# Mutating a nanobody against a DUF2188 domain-containing protein

The target is a DUF2188 domain-containing protein from *Bradyrhizobium sediminis*.

Target sequence: MSIRRDTWYVAFRHPNGLPEAYARASRTFATELEAKQFAAERLVDGCDDVTAGTLNPHQPKRIIGSSQLPRWLGIDK

Starting nanobody, with both chains numbered sequentially as shown: QVQLQESGGGLVQAGGSLRLSCAASGSIEPVNIWTWYRQAPGKQREWVATMRITAPPSYASSVEGRFTLSRDNAKNTVYLQMNSLKPEDTAVYYCNLRQIGGDYWGQGTQVTVSS

Nothing here was measured at the bench: every structure and every effect on binding is a computed prediction.

## I33L/I53V

How is binding predicted to shift, if at all, with the I33L/I53V variant? It shifts sharply downward, so the starting design remains the running best. Ile33, in CDR1, packs against Glu41, Val44 and Asp45 on a target helix, while Ile53, in CDR2, hydrogen-bonds to Glu41 through its backbone. With both mutations, the model no longer settles on a clear placement. Both swaps keep the side chains nonpolar, so the contacts don't explain so large a drop.

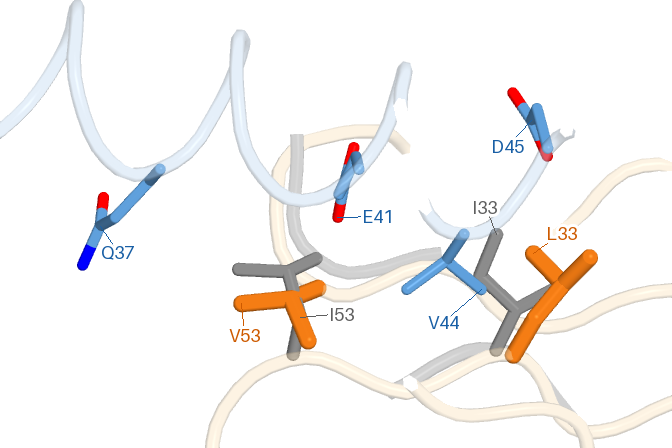
The I33L and I53V mutations, with old side chains in gray, new ones in orange and the target's Gln37, Glu41, Val44 and Asp45 in blue. Throughout, dashed lines are the polar contacts of just the one model drawn; the text goes by what most predictions agree on, which may be fewer bonds.

## V31N/R98M

Is the V31N/R98M variant predicted to bind the target more strongly? No, it appears to bind far more weakly, and the running best is unchanged. Val31, in CDR1, rests on the target's Ala40 and Glu41. Arg98, in CDR3, packs on Val44 and hydrogen-bonds to its backbone. The variant has no reliable modelled pose. One likely factor is that Met98 cannot make the hydrogen bond that arginine's side chain made, though Asn31 changes too.

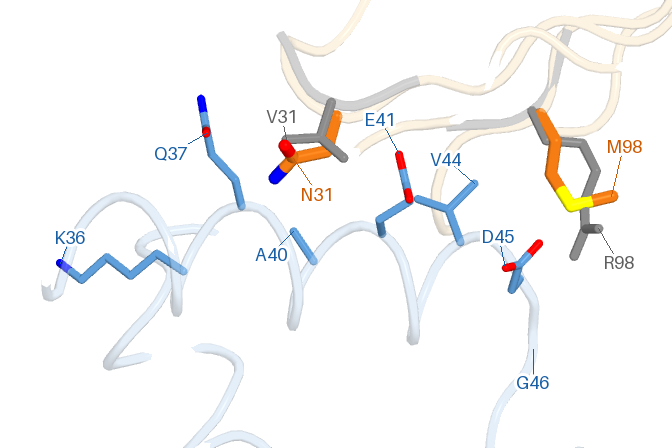
The V31N and R98M mutations beside the target's Ala40, Glu41, Val44 and Asp45.

## P30S/G101R

In short, what is the expected effect of P30S/G101R on binding? It is expected to enhance binding, and this variant becomes the running best. Neither Pro30, in CDR1, nor Gly101, in CDR3, has a lasting contact with the target. Ser30 doesn't gain one, but the side chain of Arg101 now hydrogen-bonds to the backbone of the target's Lys77. That new polar contact may help, although the two mutations arrive together and neither can claim the gain.

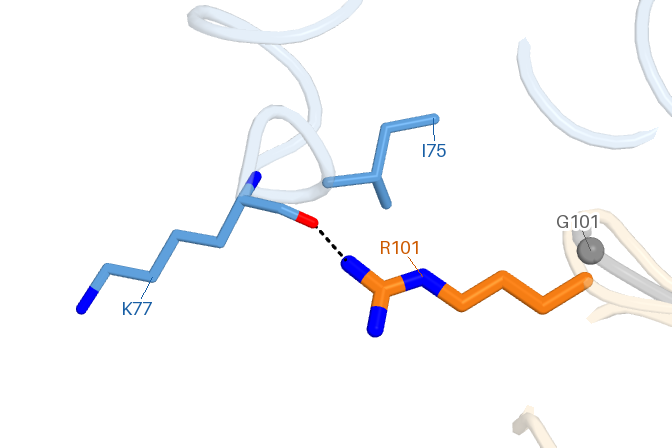
The G101R mutation near the target's Ile75 and Lys77.

## Q99Y/R101Y

Would Q99Y/R101Y be a step backward for this binder? Yes, predicted binding worsens greatly, and the running best stays put. Both residues are in CDR3. Gln99 makes only marginal contact with the target's Val44, while Arg101 holds its hydrogen bond to the backbone of Lys77. With two tyrosines the predicted interface loses its definition. Two bulky aromatic rings side by side may be hard to fit here, but the contacts alone don't settle it.

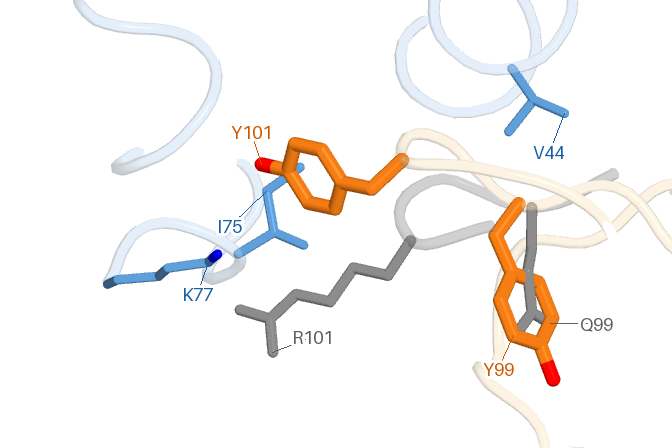
The Q99Y and R101Y mutations near the target's Val44, Ile75 and Lys77.

## I53N/T54R

How would binding be expected to shift with I53N/T54R? It shifts strongly downward in the prediction, and the running best is kept. Both residues are in CDR2. Ile53 gives a backbone hydrogen bond to the target's Glu41. Thr54 packs on Gln37, Phe38 and Glu41, and hydrogen-bonds to Glu41 through both backbone and side chain. Afterward, Asn53 has only a marginal contact, and Arg54 forms a salt bridge with Glu41 in place of all Thr54's contacts. Val31, Ile33 and Arg52 each lose a contact as well. The new charge pair probably doesn't make up for the lost packing and hydrogen bonds.

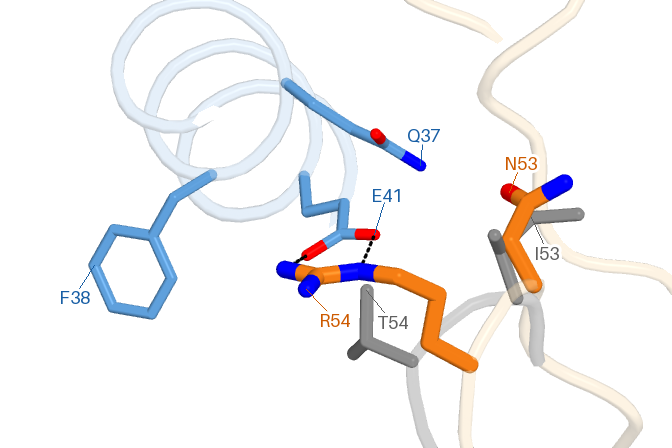
The I53N and T54R mutations around the target's Gln37, Phe38 and Glu41.

## N32G/R52H

Is the N32G/R52H variant predicted to bind more strongly? No, it appears much weaker, so the running best carries on. Asn32, in CDR1, has little more than a glancing contact with the target's Glu41. Arg52, in CDR2, does much more: it packs on Glu41 and forms salt bridges with Glu41 and Asp45, despite sitting close to the like-charged Arg42. No dependable placement survives the change. Histidine is a smaller, usually less charged partner for two acids, which may account for part of the loss.

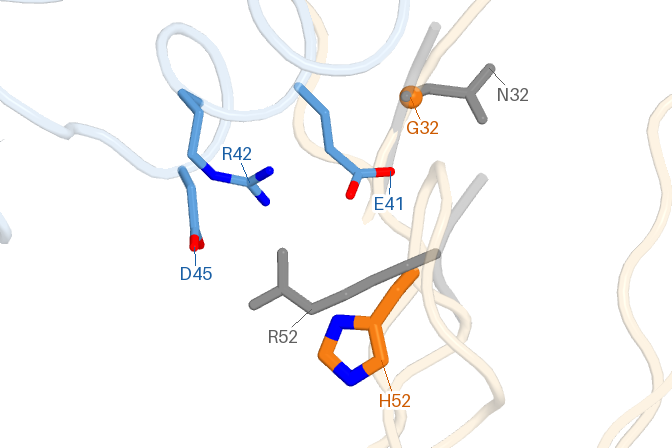
The N32G and R52H mutations near the target's Glu41, Arg42 and Asp45.

## R52V/R101P

What, briefly, is the expected effect of R52V/R101P? It is expected to diminish binding by a wide margin, leaving the running best as it was. Val52 has no charge with which to keep Arg52's salt bridges to the target's Glu41 and Asp45. Pro101, in CDR3, cannot replace the side-chain hydrogen bond from Arg101 to the backbone of Lys77. The modelled pose becomes uncertain. Lost charge pairing is a plausible reason, but the two changes aren't separated.

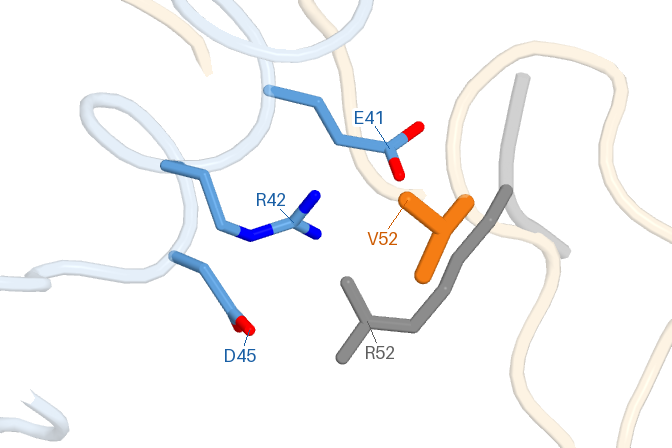
The R52V mutation facing the target's Glu41, Arg42 and Asp45.

## V31M/R98N

Would V31M/R98N be a step backward? Yes, predicted binding falls steeply, and the running best holds. In the running best, Val31 packs on the target's Gln37, Ala40 and Glu41, while Arg98 forms a salt bridge with Asp45. The variant gives no trustworthy pose. Asparagine is neutral, so it cannot keep that salt bridge. Met31 is still nonpolar but longer, and its share of the loss is unknown.

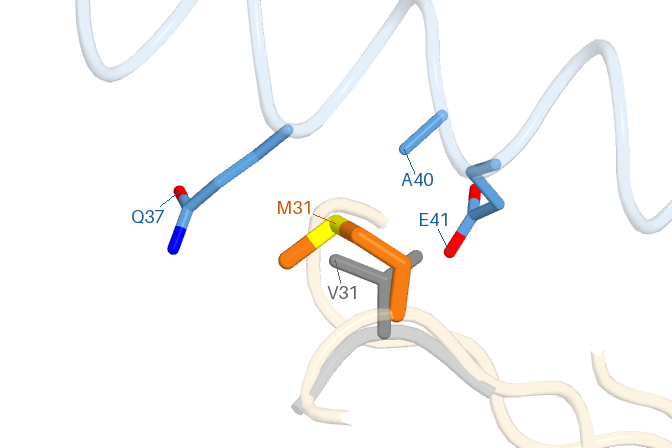
The V31M mutation against the target's Gln37, Ala40 and Glu41.

## I33Y/R98N

Which way is binding predicted to shift with I33Y/R98N? It shifts far downward, and the running best isn't replaced. Ile33 packs on the target's Glu41, Val44 and Asp45, and Arg98 again stands to lose its salt bridge with Asp45. No clear interface emerges from the model. The missing positive charge may matter here too, while the larger, aromatic Tyr33 may crowd a spot that isoleucine fills.

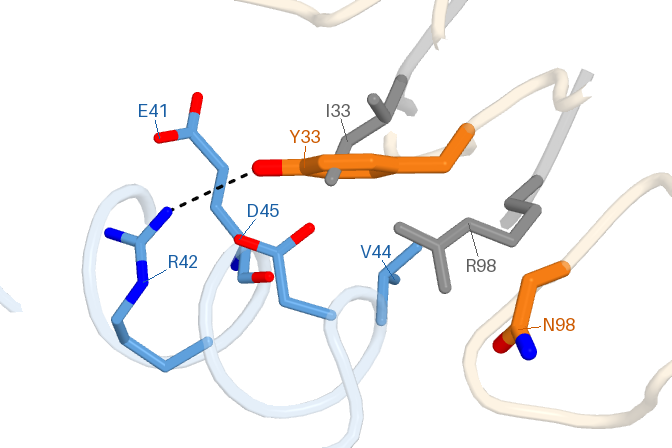
The I33Y and R98N mutations near the target's Glu41, Arg42, Val44 and Asp45.

## E29M/I53V

Is the E29M/I53V variant predicted to bind the target more strongly? Yes, it appears to bind more strongly, and it becomes the running best. Glu29, in CDR1, has no stable contact, whereas Met29 packs on the target's Ile75. Val53 keeps the backbone hydrogen bond to Glu41 that Ile53 made and adds packing on Gln37. Replacing a charge with a nonpolar side chain beside Ile75 is a sensible source of the gain, though I53V may contribute.

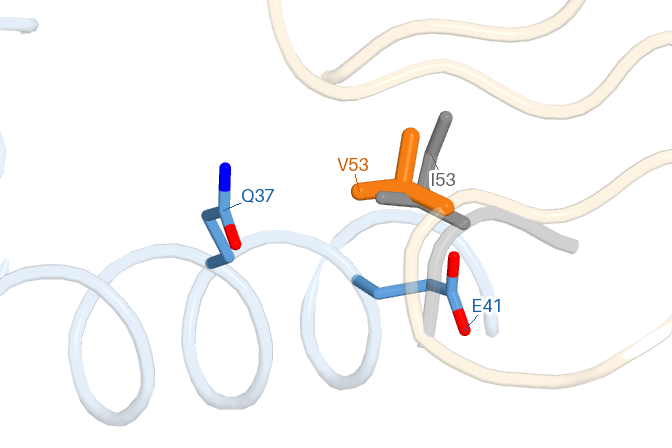
The I53V mutation beside the target's Gln37 and Glu41.

## M29E/V31A

What is the expected effect of M29E/V31A? It is expected to diminish binding markedly, and the running best remains. Returning position 29 to glutamate removes the packing on the target's Ile75. Ala31 touches only Ala40, where Val31 also packed on Gln37 and Glu41. Less nonpolar surface at both positions probably weakens the fit, but the loss can't be divided between them.

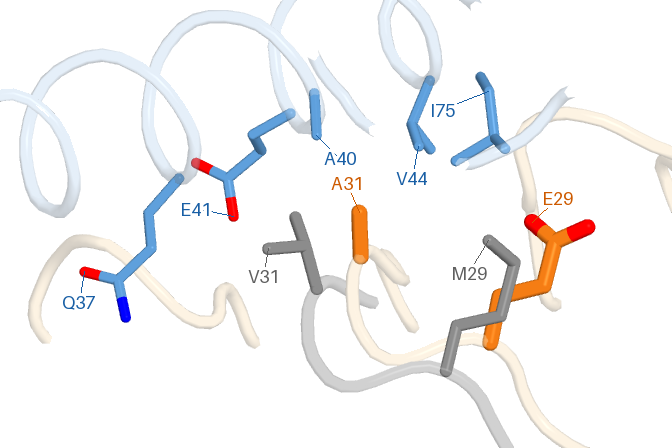
The M29E and V31A mutations near the target's Gln37, Ala40, Glu41, Val44 and Ile75.

## R52G/V53Q

Would R52G/V53Q be a step backward for this binder? Yes, a large one by prediction, and the running best stands. Gly52 has no side chain to form Arg52's salt bridges with the target's Glu41 and Asp45. Val53 had packed on Gln37 and hydrogen-bonded to Glu41 through its backbone; Gln53 is longer and polar. The model finds no convincing arrangement for the pair. Losing the arginine's charge is a likely contributor.

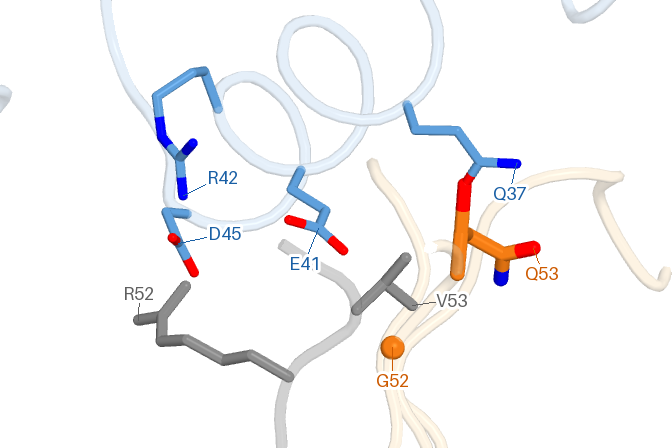
The R52G and V53Q mutations near the target's Gln37, Glu41, Arg42 and Asp45.

## V31K/T54V

Does predicted binding shift with V31K/T54V? It shifts downward, and by a lot, so the running best is retained. Val31 packs on the target's Gln37, Ala40 and Glu41, a contact that the long, charged Lys31 may not reproduce. Val54 is close to threonine in size but lacks its hydroxyl, so the side-chain hydrogen bond to Glu41 cannot form. The predicted pose is lost, and either mutation could be responsible.

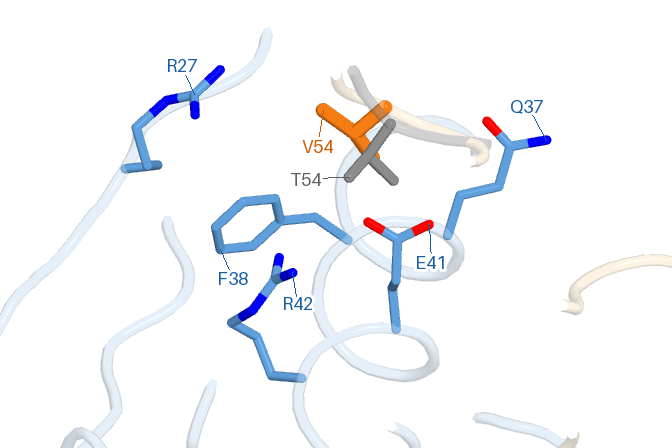
The T54V mutation near the target's Gln37, Phe38, Glu41 and Arg42.

## N32V/R101G

Is the N32V/R101G variant predicted to bind more strongly? Yes, it appears stronger, and it becomes the running best. Asn32 only grazed the target's Glu41, and Val32 makes no lasting contact. Arg101, whose side chain had come to hydrogen-bond to the backbone of Ile75, gives way to glycine, which touches nothing. The direct contacts therefore don't explain the improvement; they suggest only that the arginine's hydrogen bond is dispensable in this setting.

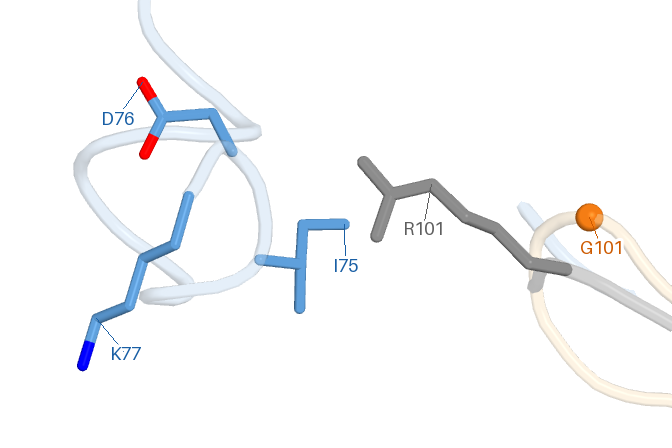
The R101G mutation near the target's Ile75, Asp76 and Lys77.

## V53Y/T54R

What effect is V53Y/T54R expected to have on binding? It is expected to diminish it heavily, and the running best is unaltered. Val53 packs on the target's Gln37, and Thr54 packs on Gln37, Phe38 and Glu41 while hydrogen-bonding to Glu41. Neither set of contacts can be confirmed in the variant, whose placement is unclear. Two much larger side chains, side by side, may not fit where valine and threonine do.

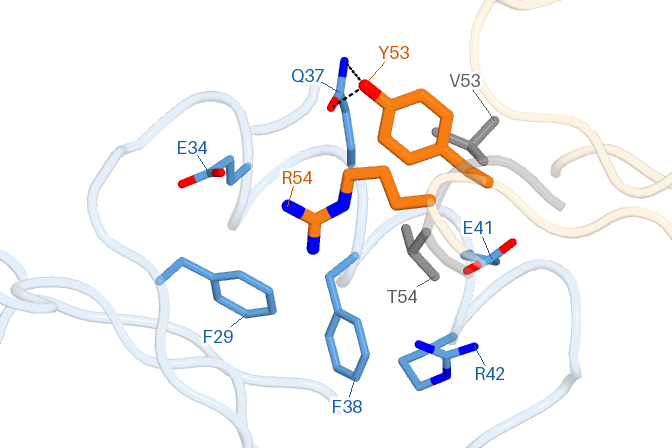
The V53Y and T54R mutations near the target's Gln37, Phe38, Glu41 and Arg42.

## V31H/Q99V

Would V31H/Q99V set this binder back? Yes, predicted binding worsens considerably, and the running best is kept. His31 retains packing on the target's Ala40 but loses Gln37 and Glu41. Val99 has the same marginal contact with Val44 as Gln99. Elsewhere, Met29 loses Ile75, Val53 loses Gln37, and Arg98 trades its salt bridge with Asp45 for packing on Val44. The more polar histidine may suit this spot less well than valine, though Q99V could also play a part.

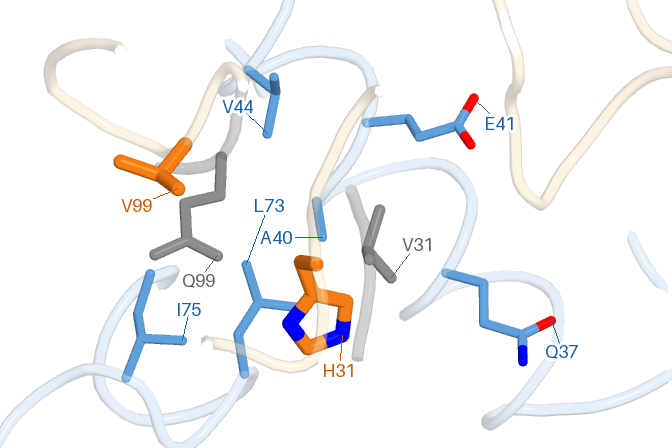
The V31H and Q99V mutations near the target's Gln37, Ala40, Glu41, Val44 and Ile75.

## T54K/Q99Y

How is binding expected to shift with T54K/Q99Y? It shifts strongly downward, and the running best doesn't change. Thr54 gives up its place against the target's Gln37, Phe38 and Glu41, and Gln99 its slight contact with Val44. No well-defined pose replaces them. Lys54 could in principle attract the acidic Glu41, but its long side chain probably can't recreate threonine's compact packing and hydrogen bonding.

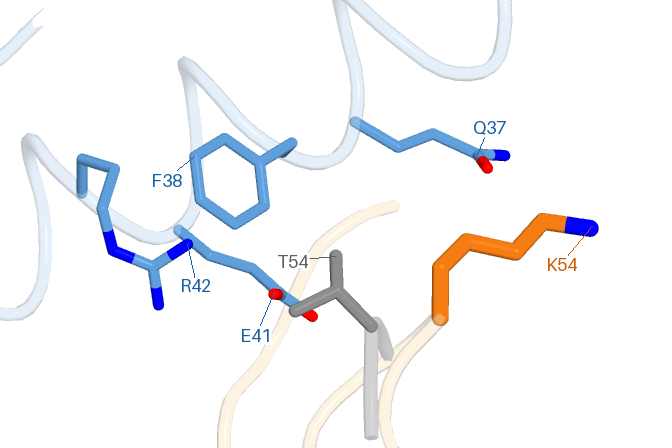
The T54K mutation near the target's Gln37, Phe38, Glu41 and Arg42.

## The overall best

The best design is the N32V/R101G variant, predicted to bind far better than the start. It differs from the starting sequence by E29M, P30S, N32V and I53V; position 101 is glycine again.

Final sequence: QVQLQESGGGLVQAGGSLRLSCAASGSIMSVVIWTWYRQAPGKQREWVATMRVTAPPSYASSVEGRFTLSRDNAKNTVYLQMNSLKPEDTAVYYCNLRQIGGDYWGQGTQVTVSS

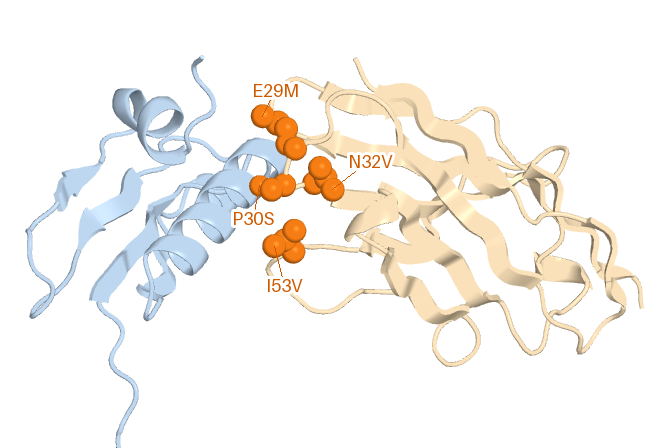
The whole final complex, with the target in pale blue, the binder in pale orange and the side chains that differ from the start as orange spheres.

## What this target wants from a binder

The predictions favor a binder that lays compact nonpolar side chains and well-placed positive charges along the target helix containing Gln37, Ala40, Glu41, Val44 and Asp45. Almost every lesson comes from paired mutations, so each keeps some doubt.

Arginine looks important at position 52, where it meets Glu41 and Asp45; histidine, valine and glycine all accompany large losses. Arginine is also favored at 98, near Asp45, over methionine or asparagine. Threonine suits 54, where it both packs and hydrogen-bonds: arginine, lysine and valine all fare badly, so positive charge alone is not enough.

Valine is the safest choice at 31, since asparagine, methionine, alanine, lysine and histidine all appear in losing pairs. Isoleucine is best kept at 33, and Ile100, never mutated, packs on Ala40, Leu43 and Ile75 in the final design. Position 53 favors a modest nonpolar side chain such as valine, rather than asparagine, glutamine or tyrosine. At 29, methionine can reach Ile75 where glutamate doesn't.

Positions 32 and 101 touch the target little or not at all in the final design, so their effects are harder to read. Gln99 also makes little contact, yet tyrosine and valine there appear only in losing pairs. The predictions favor leaving it alone, and avoiding bulky or charge-removing swaps at the positions that hold the helix.